# Designing a minibinder against a CooT family nickel-binding protein

The target was a CooT family nickel-binding protein from Thermoprotei, possibly a single domain of it, and the binder was a 94-residue helical miniprotein.

Target sequence: MCELTVKLSNGKEVLVTEDVLGTVYKYMRFSLTLEELTRELGLESWEEAYDFVKRFPAWIAWTPPSFFKYIKEKLCVEKKSTK

Starting binder sequence: GNELEEDLEEMEDFTKAIIKNGMFEKVIFALKEFPENKRERIPKKDFIEYQMKNFAKEMKGVLKELLKSKDIPKEIKEHIKKLIKLLEILAKNN

The site on the target was largely helical and rich in aromatic side chains. In the starting design, binder helix 1 lay against target W62, T63, P64, S66, F67 and Y70. Binder helix 3 ran from target Y27, M28 and Y50, past A58 and W59, to K74 and L75, and the loop preceding it reached target L34 and W46.

All structures and outcomes here came from computation, not laboratory measurement. Each variant was made from the best design so far, called the parent, and compared with it. Changes were carried forward only when a variant became the new parent.

Variant 1. Q51H and K60R left computed binding about the same. At binder position 51, in helix 3, histidine kept the glutamine's contacts with target A58 and W62, reached M28 and added a hydrogen bond to W62. Position 60 had no lasting contact either way. Losses elsewhere, including that of binder F34 against target F30, may have offset the gains.

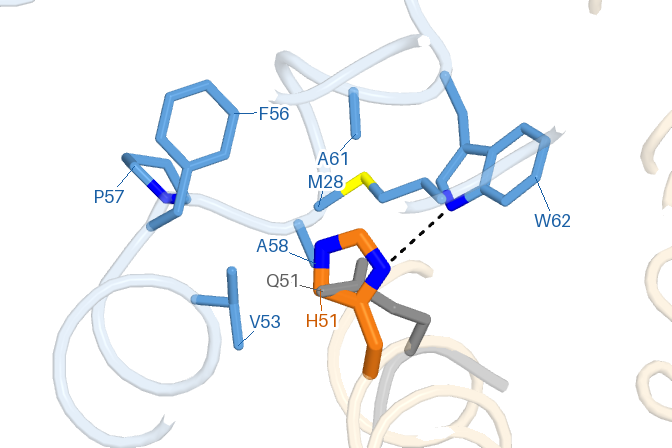
Q51H near target M28, A58 and W62, with the old side chain in gray, the new one in orange and target residues in blue. The close-ups each come from a single predicted structure, whose polar contacts are dashed; the text goes by what most predictions agree on, which may be fewer bonds.

Variant 2. With E3I and P35A, the predicted effect was neutral. Binder E3, in helix 1, had hydrogen-bonded to target S66, which isoleucine only grazed. Loop position 35 stayed out of the interface, while binder R41 and I42 gained contact with target W46. The bond from E3 was apparently dispensable or easily compensated.

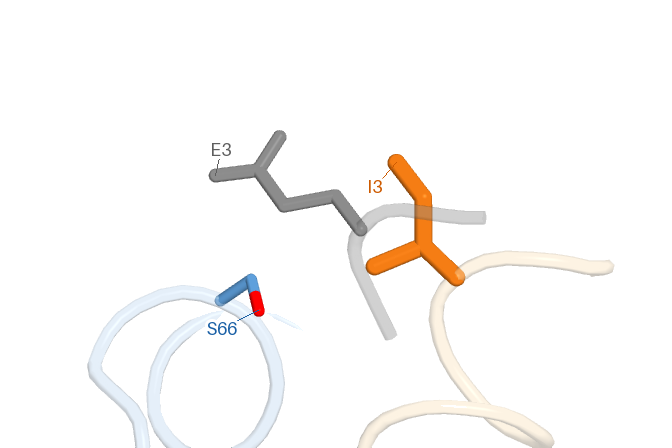
E3I beside target S66.

Variant 3. L8F and E58I were predicted to weaken binding greatly. Binder L8 had rested against target F67, and E58, in helix 3, had hydrogen-bonded to the backbone of target A58 and W59. An isoleucine side chain cannot make such bonds, and phenylalanine might have crowded its neighbors. The variant could not be placed reliably on the target, so both explanations remained conjecture.

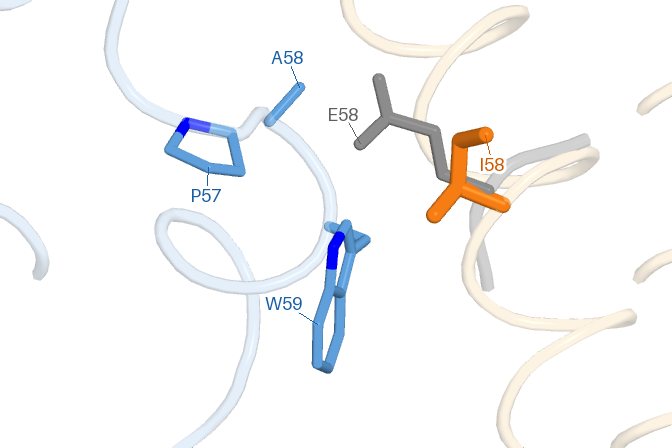
E58I with target P57, A58 and W59.

Variant 4. Predicted affinity hardly moved with F34K and E65F. The lysine gave up the binder loop's contact with target F30, suggesting that this contact contributed little. Near the end of helix 3, phenylalanine lay against target L75 as the glutamate had. A nonpolar ring is a natural neighbor for leucine, but no net advantage appeared.

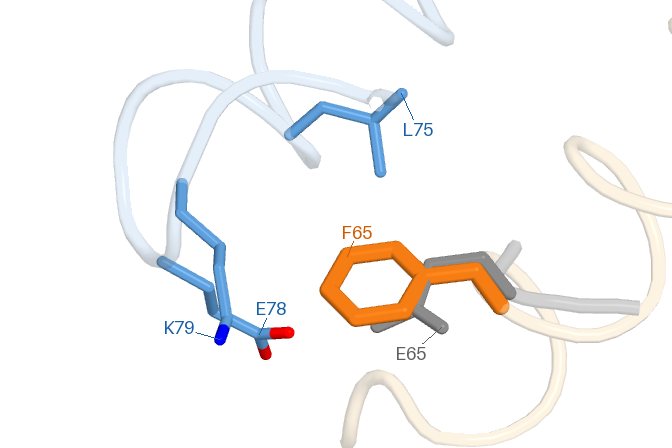
E65F with target L75, E78 and K79.

Variant 5. F47V and M59L were computed to be favorable. In helix 3, binder F47 had touched target Y27, M28 and V53; valine let go of Y27 and added Y50 and K54. Leucine at 59 preserved the contact with target W59, and binder D46 gained a salt bridge to target K54. The smaller valine may have let the helix settle better, although neither change was tested alone. This variant became the parent.

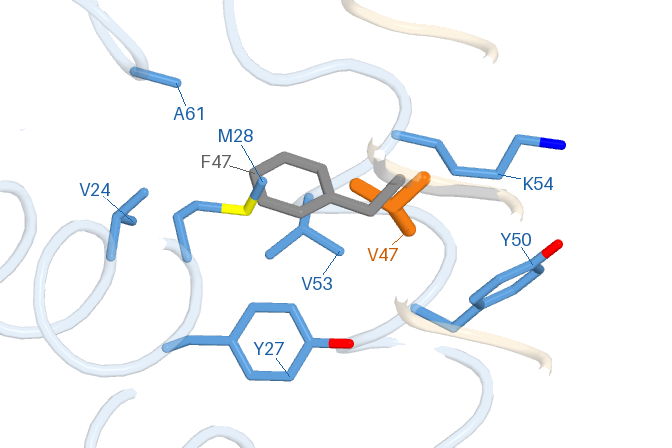
F47V among target Y27, M28, Y50, V53 and K54.

Variant 6. Computed binding went down with M11Y and I76Y. Tyrosine at 11 retained the methionine's contacts with target T63, P64 and F67, reached W62 and hydrogen-bonded to T63. Binder Y76, in helix 4, newly met target Y70. However, binder E3 and D7 lost hydrogen bonds to target S66 and F67, respectively. The added bulk may have bought new contacts at the cost of unseating helix 1.

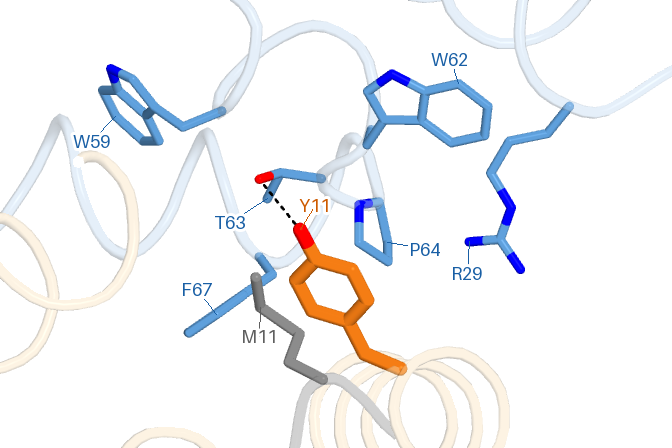
M11Y with target W62, T63, P64 and F67.

Variant 7. The predicted effect of D7W and E58V was strongly negative. Binder D7 had hydrogen-bonded to target S66 and the backbone of F67, whereas tryptophan bonded to the backbone of target W62 in a different binding arrangement. Valine at 58 lost the glutamate's hold on target A58 and W59. Replacing both carboxylates probably removed polar anchors that had positioned helices 1 and 3.

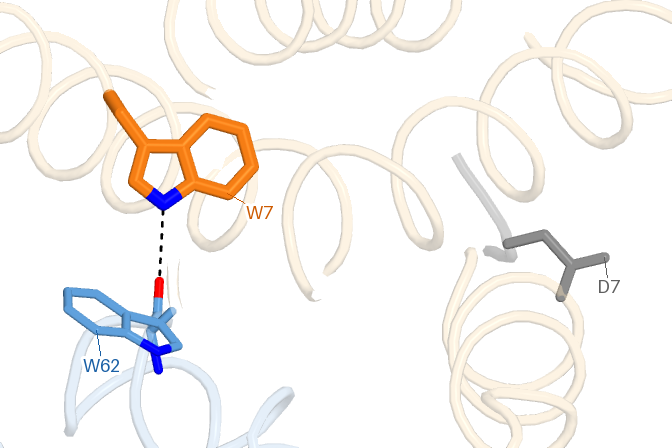
D7W near target W62, with the old binder superimposed on the new pose.

Variant 8. M11R and K32F sharply decreased predicted affinity. Arginine at 11 left the methionine's place against target T63, P64 and F67 and touched S66 instead. The binder shifted, and its L4 lost target F67. Position 32, in helix 2, made no stable contact before or after. A charged group plausibly suited the mostly nonpolar patch at position 11 poorly.

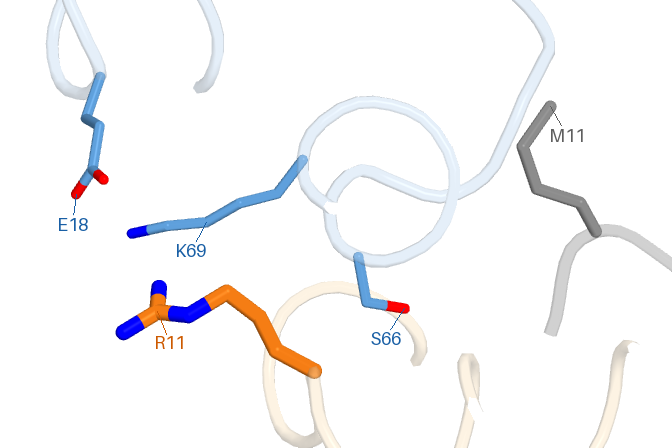
M11R near target E18, S66 and K69, with the old binder overlaid on the new pose.

Variant 9. K32L and E58M were computed to be highly unfavorable. Methionine at 58 still touched target W59 but lost the hydrogen bonds to the backbone of A58 and W59. Binder position 32 again stayed off the target. This pointed to the glutamate's hydrogen bonding as the feature that mattered, though an indirect cost of replacing K32 could not be excluded.

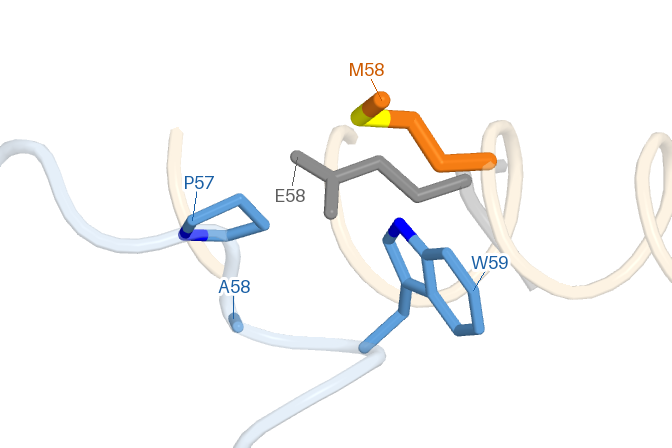
E58M beside target P57, A58 and W59.

Variant 10. M11H and K44Y were predicted to weaken binding. Histidine at 11 bonded to the backbone of target W62 but lost T63, and binder E3 and D7 again lost hydrogen bonds. At the start of helix 3, binder K44 had bonded to the backbone of target Y27 and F30; tyrosine leaned on those residues and bonded to the M28 backbone instead. Either exchange could have been responsible.

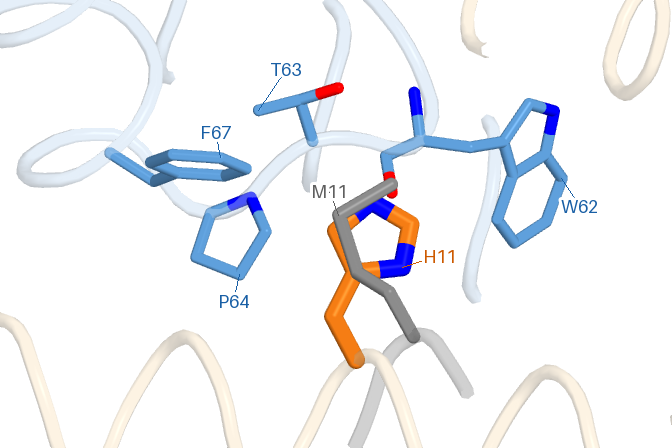
M11H with target W62, T63, P64 and F67.

Variant 11. With L4N and V47T, computed binding went down steeply. Binder L4 had lain against target F67 and Y70, and V47 against target M28, Y50, V53 and K54. Neither replacement held a contact, and the binder shifted. Since both new side chains were close in size to the old ones, their polarity seemed the likelier problem on these hydrophobic surfaces.

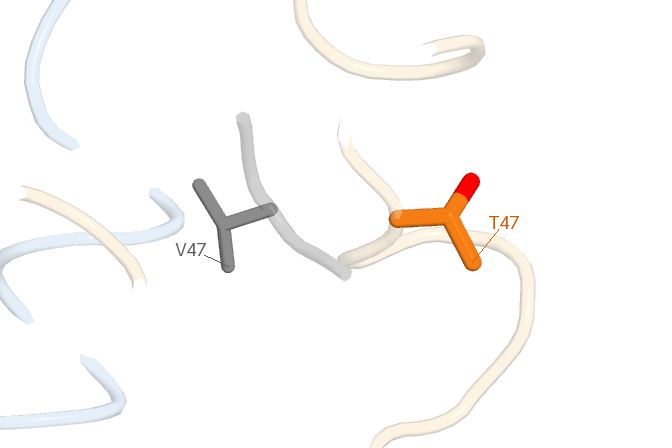
V47T, with the old binder laid over the new pose and no target residue near enough to draw.

Variant 12. Q51H and E65F increased predicted affinity. Histidine kept the hydrogen bonds that glutamine made in this parent, to target W62 and the backbone of V53 and F56, and added packing against W62. Binder position 65 still met target L75, while binder L59 and V62 reached target F67 and binder S69 bonded to target K74. Each change had appeared in a neutral variant, so the benefit may have depended on their pairing or on the inherited F47V and M59L. This variant became the parent.

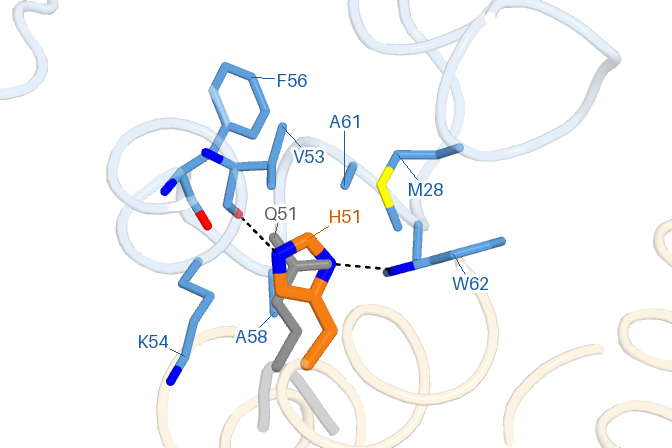
Q51H among target M28, V53, F56, A58 and W62.

Variant 13. P43R and K57P made little difference to computed binding. Binder P43 had no persistent contact in this parent, and arginine reached from the loop to target L34 and W46. Position 57 stayed clear of the target. Proline usually strains a helix and may have canceled a gain, but the contacts did not settle this.

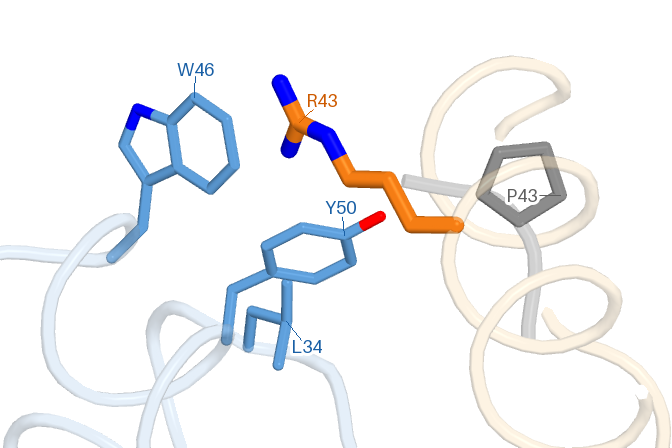
P43R with target L34, W46 and Y50.

Variant 14. For F14A and V47I, the predicted effect was negative. Alanine in helix 1 no longer reached target W62, which the phenylalanine ring had touched. Isoleucine at 47 kept the valine's partners and added target Y27, while binder L59 lost target T63 and F67. The missing aromatic contact was a likely cause, though crowding at 47 was also possible.

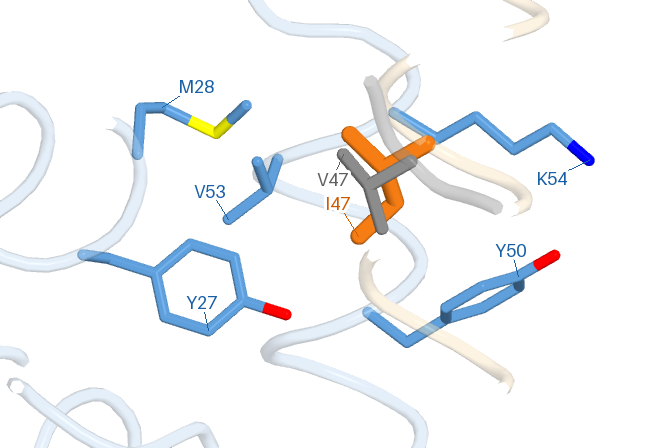
V47I among target Y27, M28, Y50, V53 and K54.

Variant 15. Predicted affinity decreased greatly with L4N and E40D. Asparagine again lost the leucine's contacts with target F67 and Y70, and nearby binder D7 lost its hydrogen bonds to target S66 and F67. In the loop, aspartate at 40 kept target L34, bonded to its backbone and added T33. The damage therefore seemed to stem from position 4.

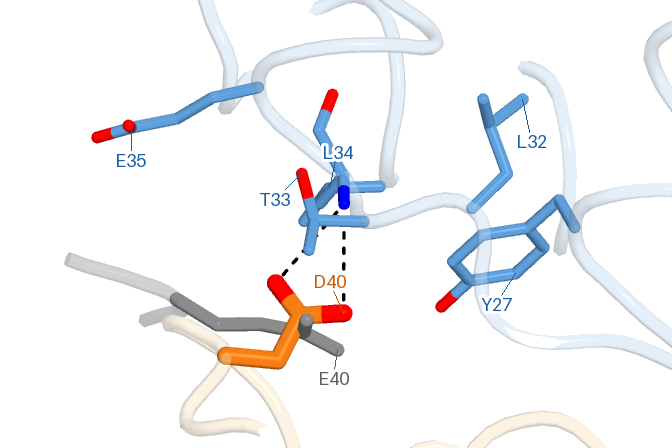
E40D near target T33, L34 and E35.

Variant 16. E3Q and H51R were computed to be strongly unfavorable. Binder H51 had nestled among target M28, A58 and W62, with hydrogen bonds to W62 and the nearby backbone. Arginine merely brushed target K54, and the binder shifted. Glutamine at 3 gained a hydrogen bond to target S66, so the likelier explanation was that the long, charged arginine did not fit the histidine's niche.

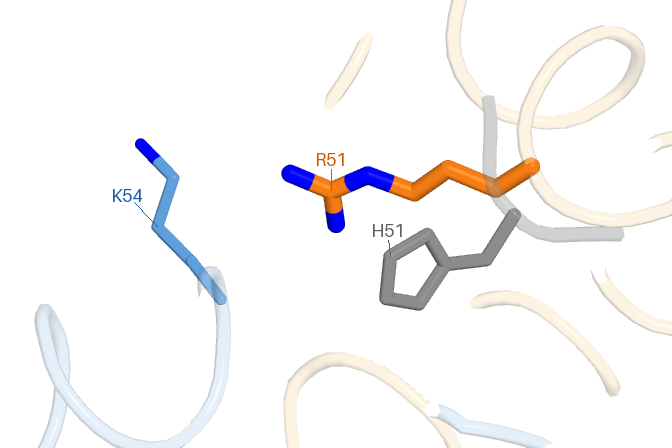
H51R near target K54, with the old binder superimposed on the new pose.

Variant 17. M52K and E58R were predicted to weaken binding severely. The binder docked differently, with position 52 leaving target W62 for Y27, F30 and L32. Arginine at 58 found no lasting partner. As a hydrogen-bond donor, it presumably could not replace a glutamate accepting bonds from the target backbone, and the new charge at 52 may have added to the cost.

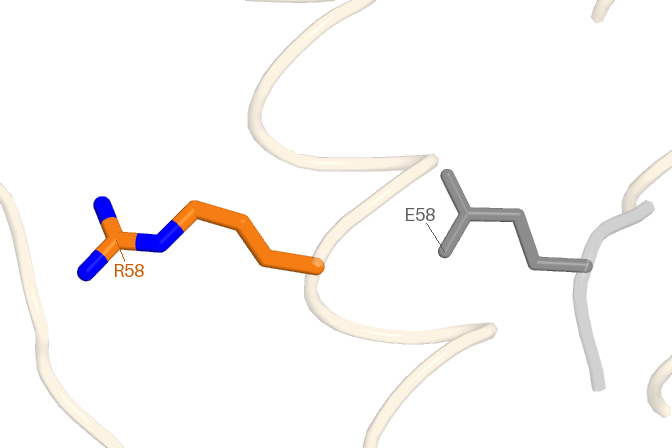
E58R, with the old binder overlaid on the new pose and no target residue within drawing range.

Variant 18. E40I and F65I brought computed binding down. Binder E40 had rested on target L34, which isoleucine only skimmed. Isoleucine at 65 still met target L75, but binder V62 lost target F67 and binder S69 lost its bond to target K74. Those contacts had arrived in variant 12, hinting that phenylalanine helped seat this end of helix 3 in the parent.

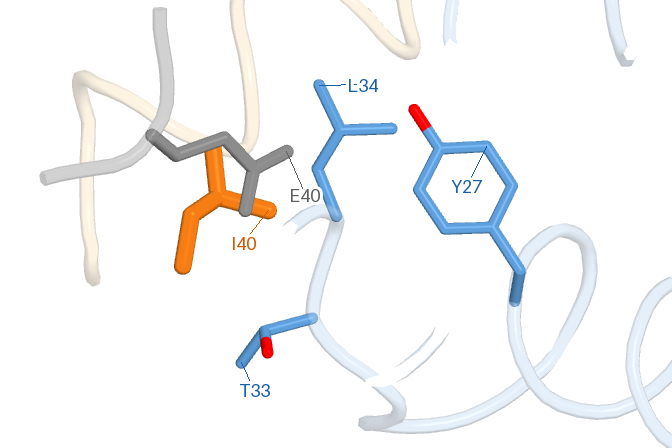
E40I with target Y27, T33 and L34.

Variant 19. L4I and F14V had a negative predicted effect. Isoleucine at 4 preserved the contacts with target F67 and Y70, whereas valine at 14, like alanine earlier, failed to hold target W62. Binder L59 also lost target F67 again. The repeated pattern suggested that position 14 needed a large side chain.

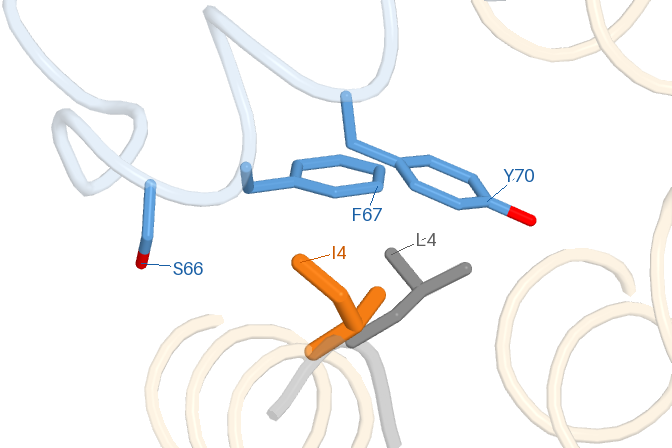
L4I near target S66, F67 and Y70, with the old binder laid over the new pose.

The best design was variant 12, which carried F47V, Q51H, M59L and E65F, all in helix 3. Its predicted binding was far better than that of the starting design, and its interface was modelled with confidence.

Final binder sequence: GNELEEDLEEMEDFTKAIIKNGMFEKVIFALKEFPENKRERIPKKDVIEYHMKNFAKELKGVLKFLLKSKDIPKEIKEHIKKLIKLLEILAKNN

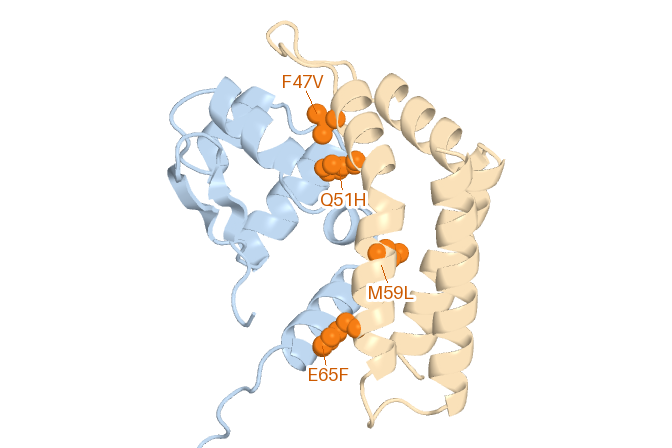
The final complex, with the target in pale blue, the binder in pale orange and side chains that differ from the start as orange spheres.

Because changes came in pairs, the preferences of single positions were inferences. The predictions favored a hydrophobic face over the target's aromatic residues: leucine at binder position 4 against target F67 and Y70, flexible methionine at 11 against target T63, P64 and F67, and phenylalanine at 14 against target W62. In helix 3 they favored the combination of compact valine at 47, leucine at 59 and phenylalanine at 65. Binder F55, V62, L63 and L66 extended this face but were never varied.

The predictions also favored polar side chains able to bond to the target's backbone. The clearest case was binder E58, at target A58 and W59, since every variant that replaced it was computed to bind far more weakly. Histidine at binder position 51 combined such bonds with ring packing, and there was thinner evidence for keeping D7 and K44. The changes to avoid were polar residues at binder positions 4 and 47, rings or charge at 11, small residues at 14 and arginine at 51. Extra contacts from the binder's loop brought no clear predicted gain, and new contacts generally failed to make up for lost anchors.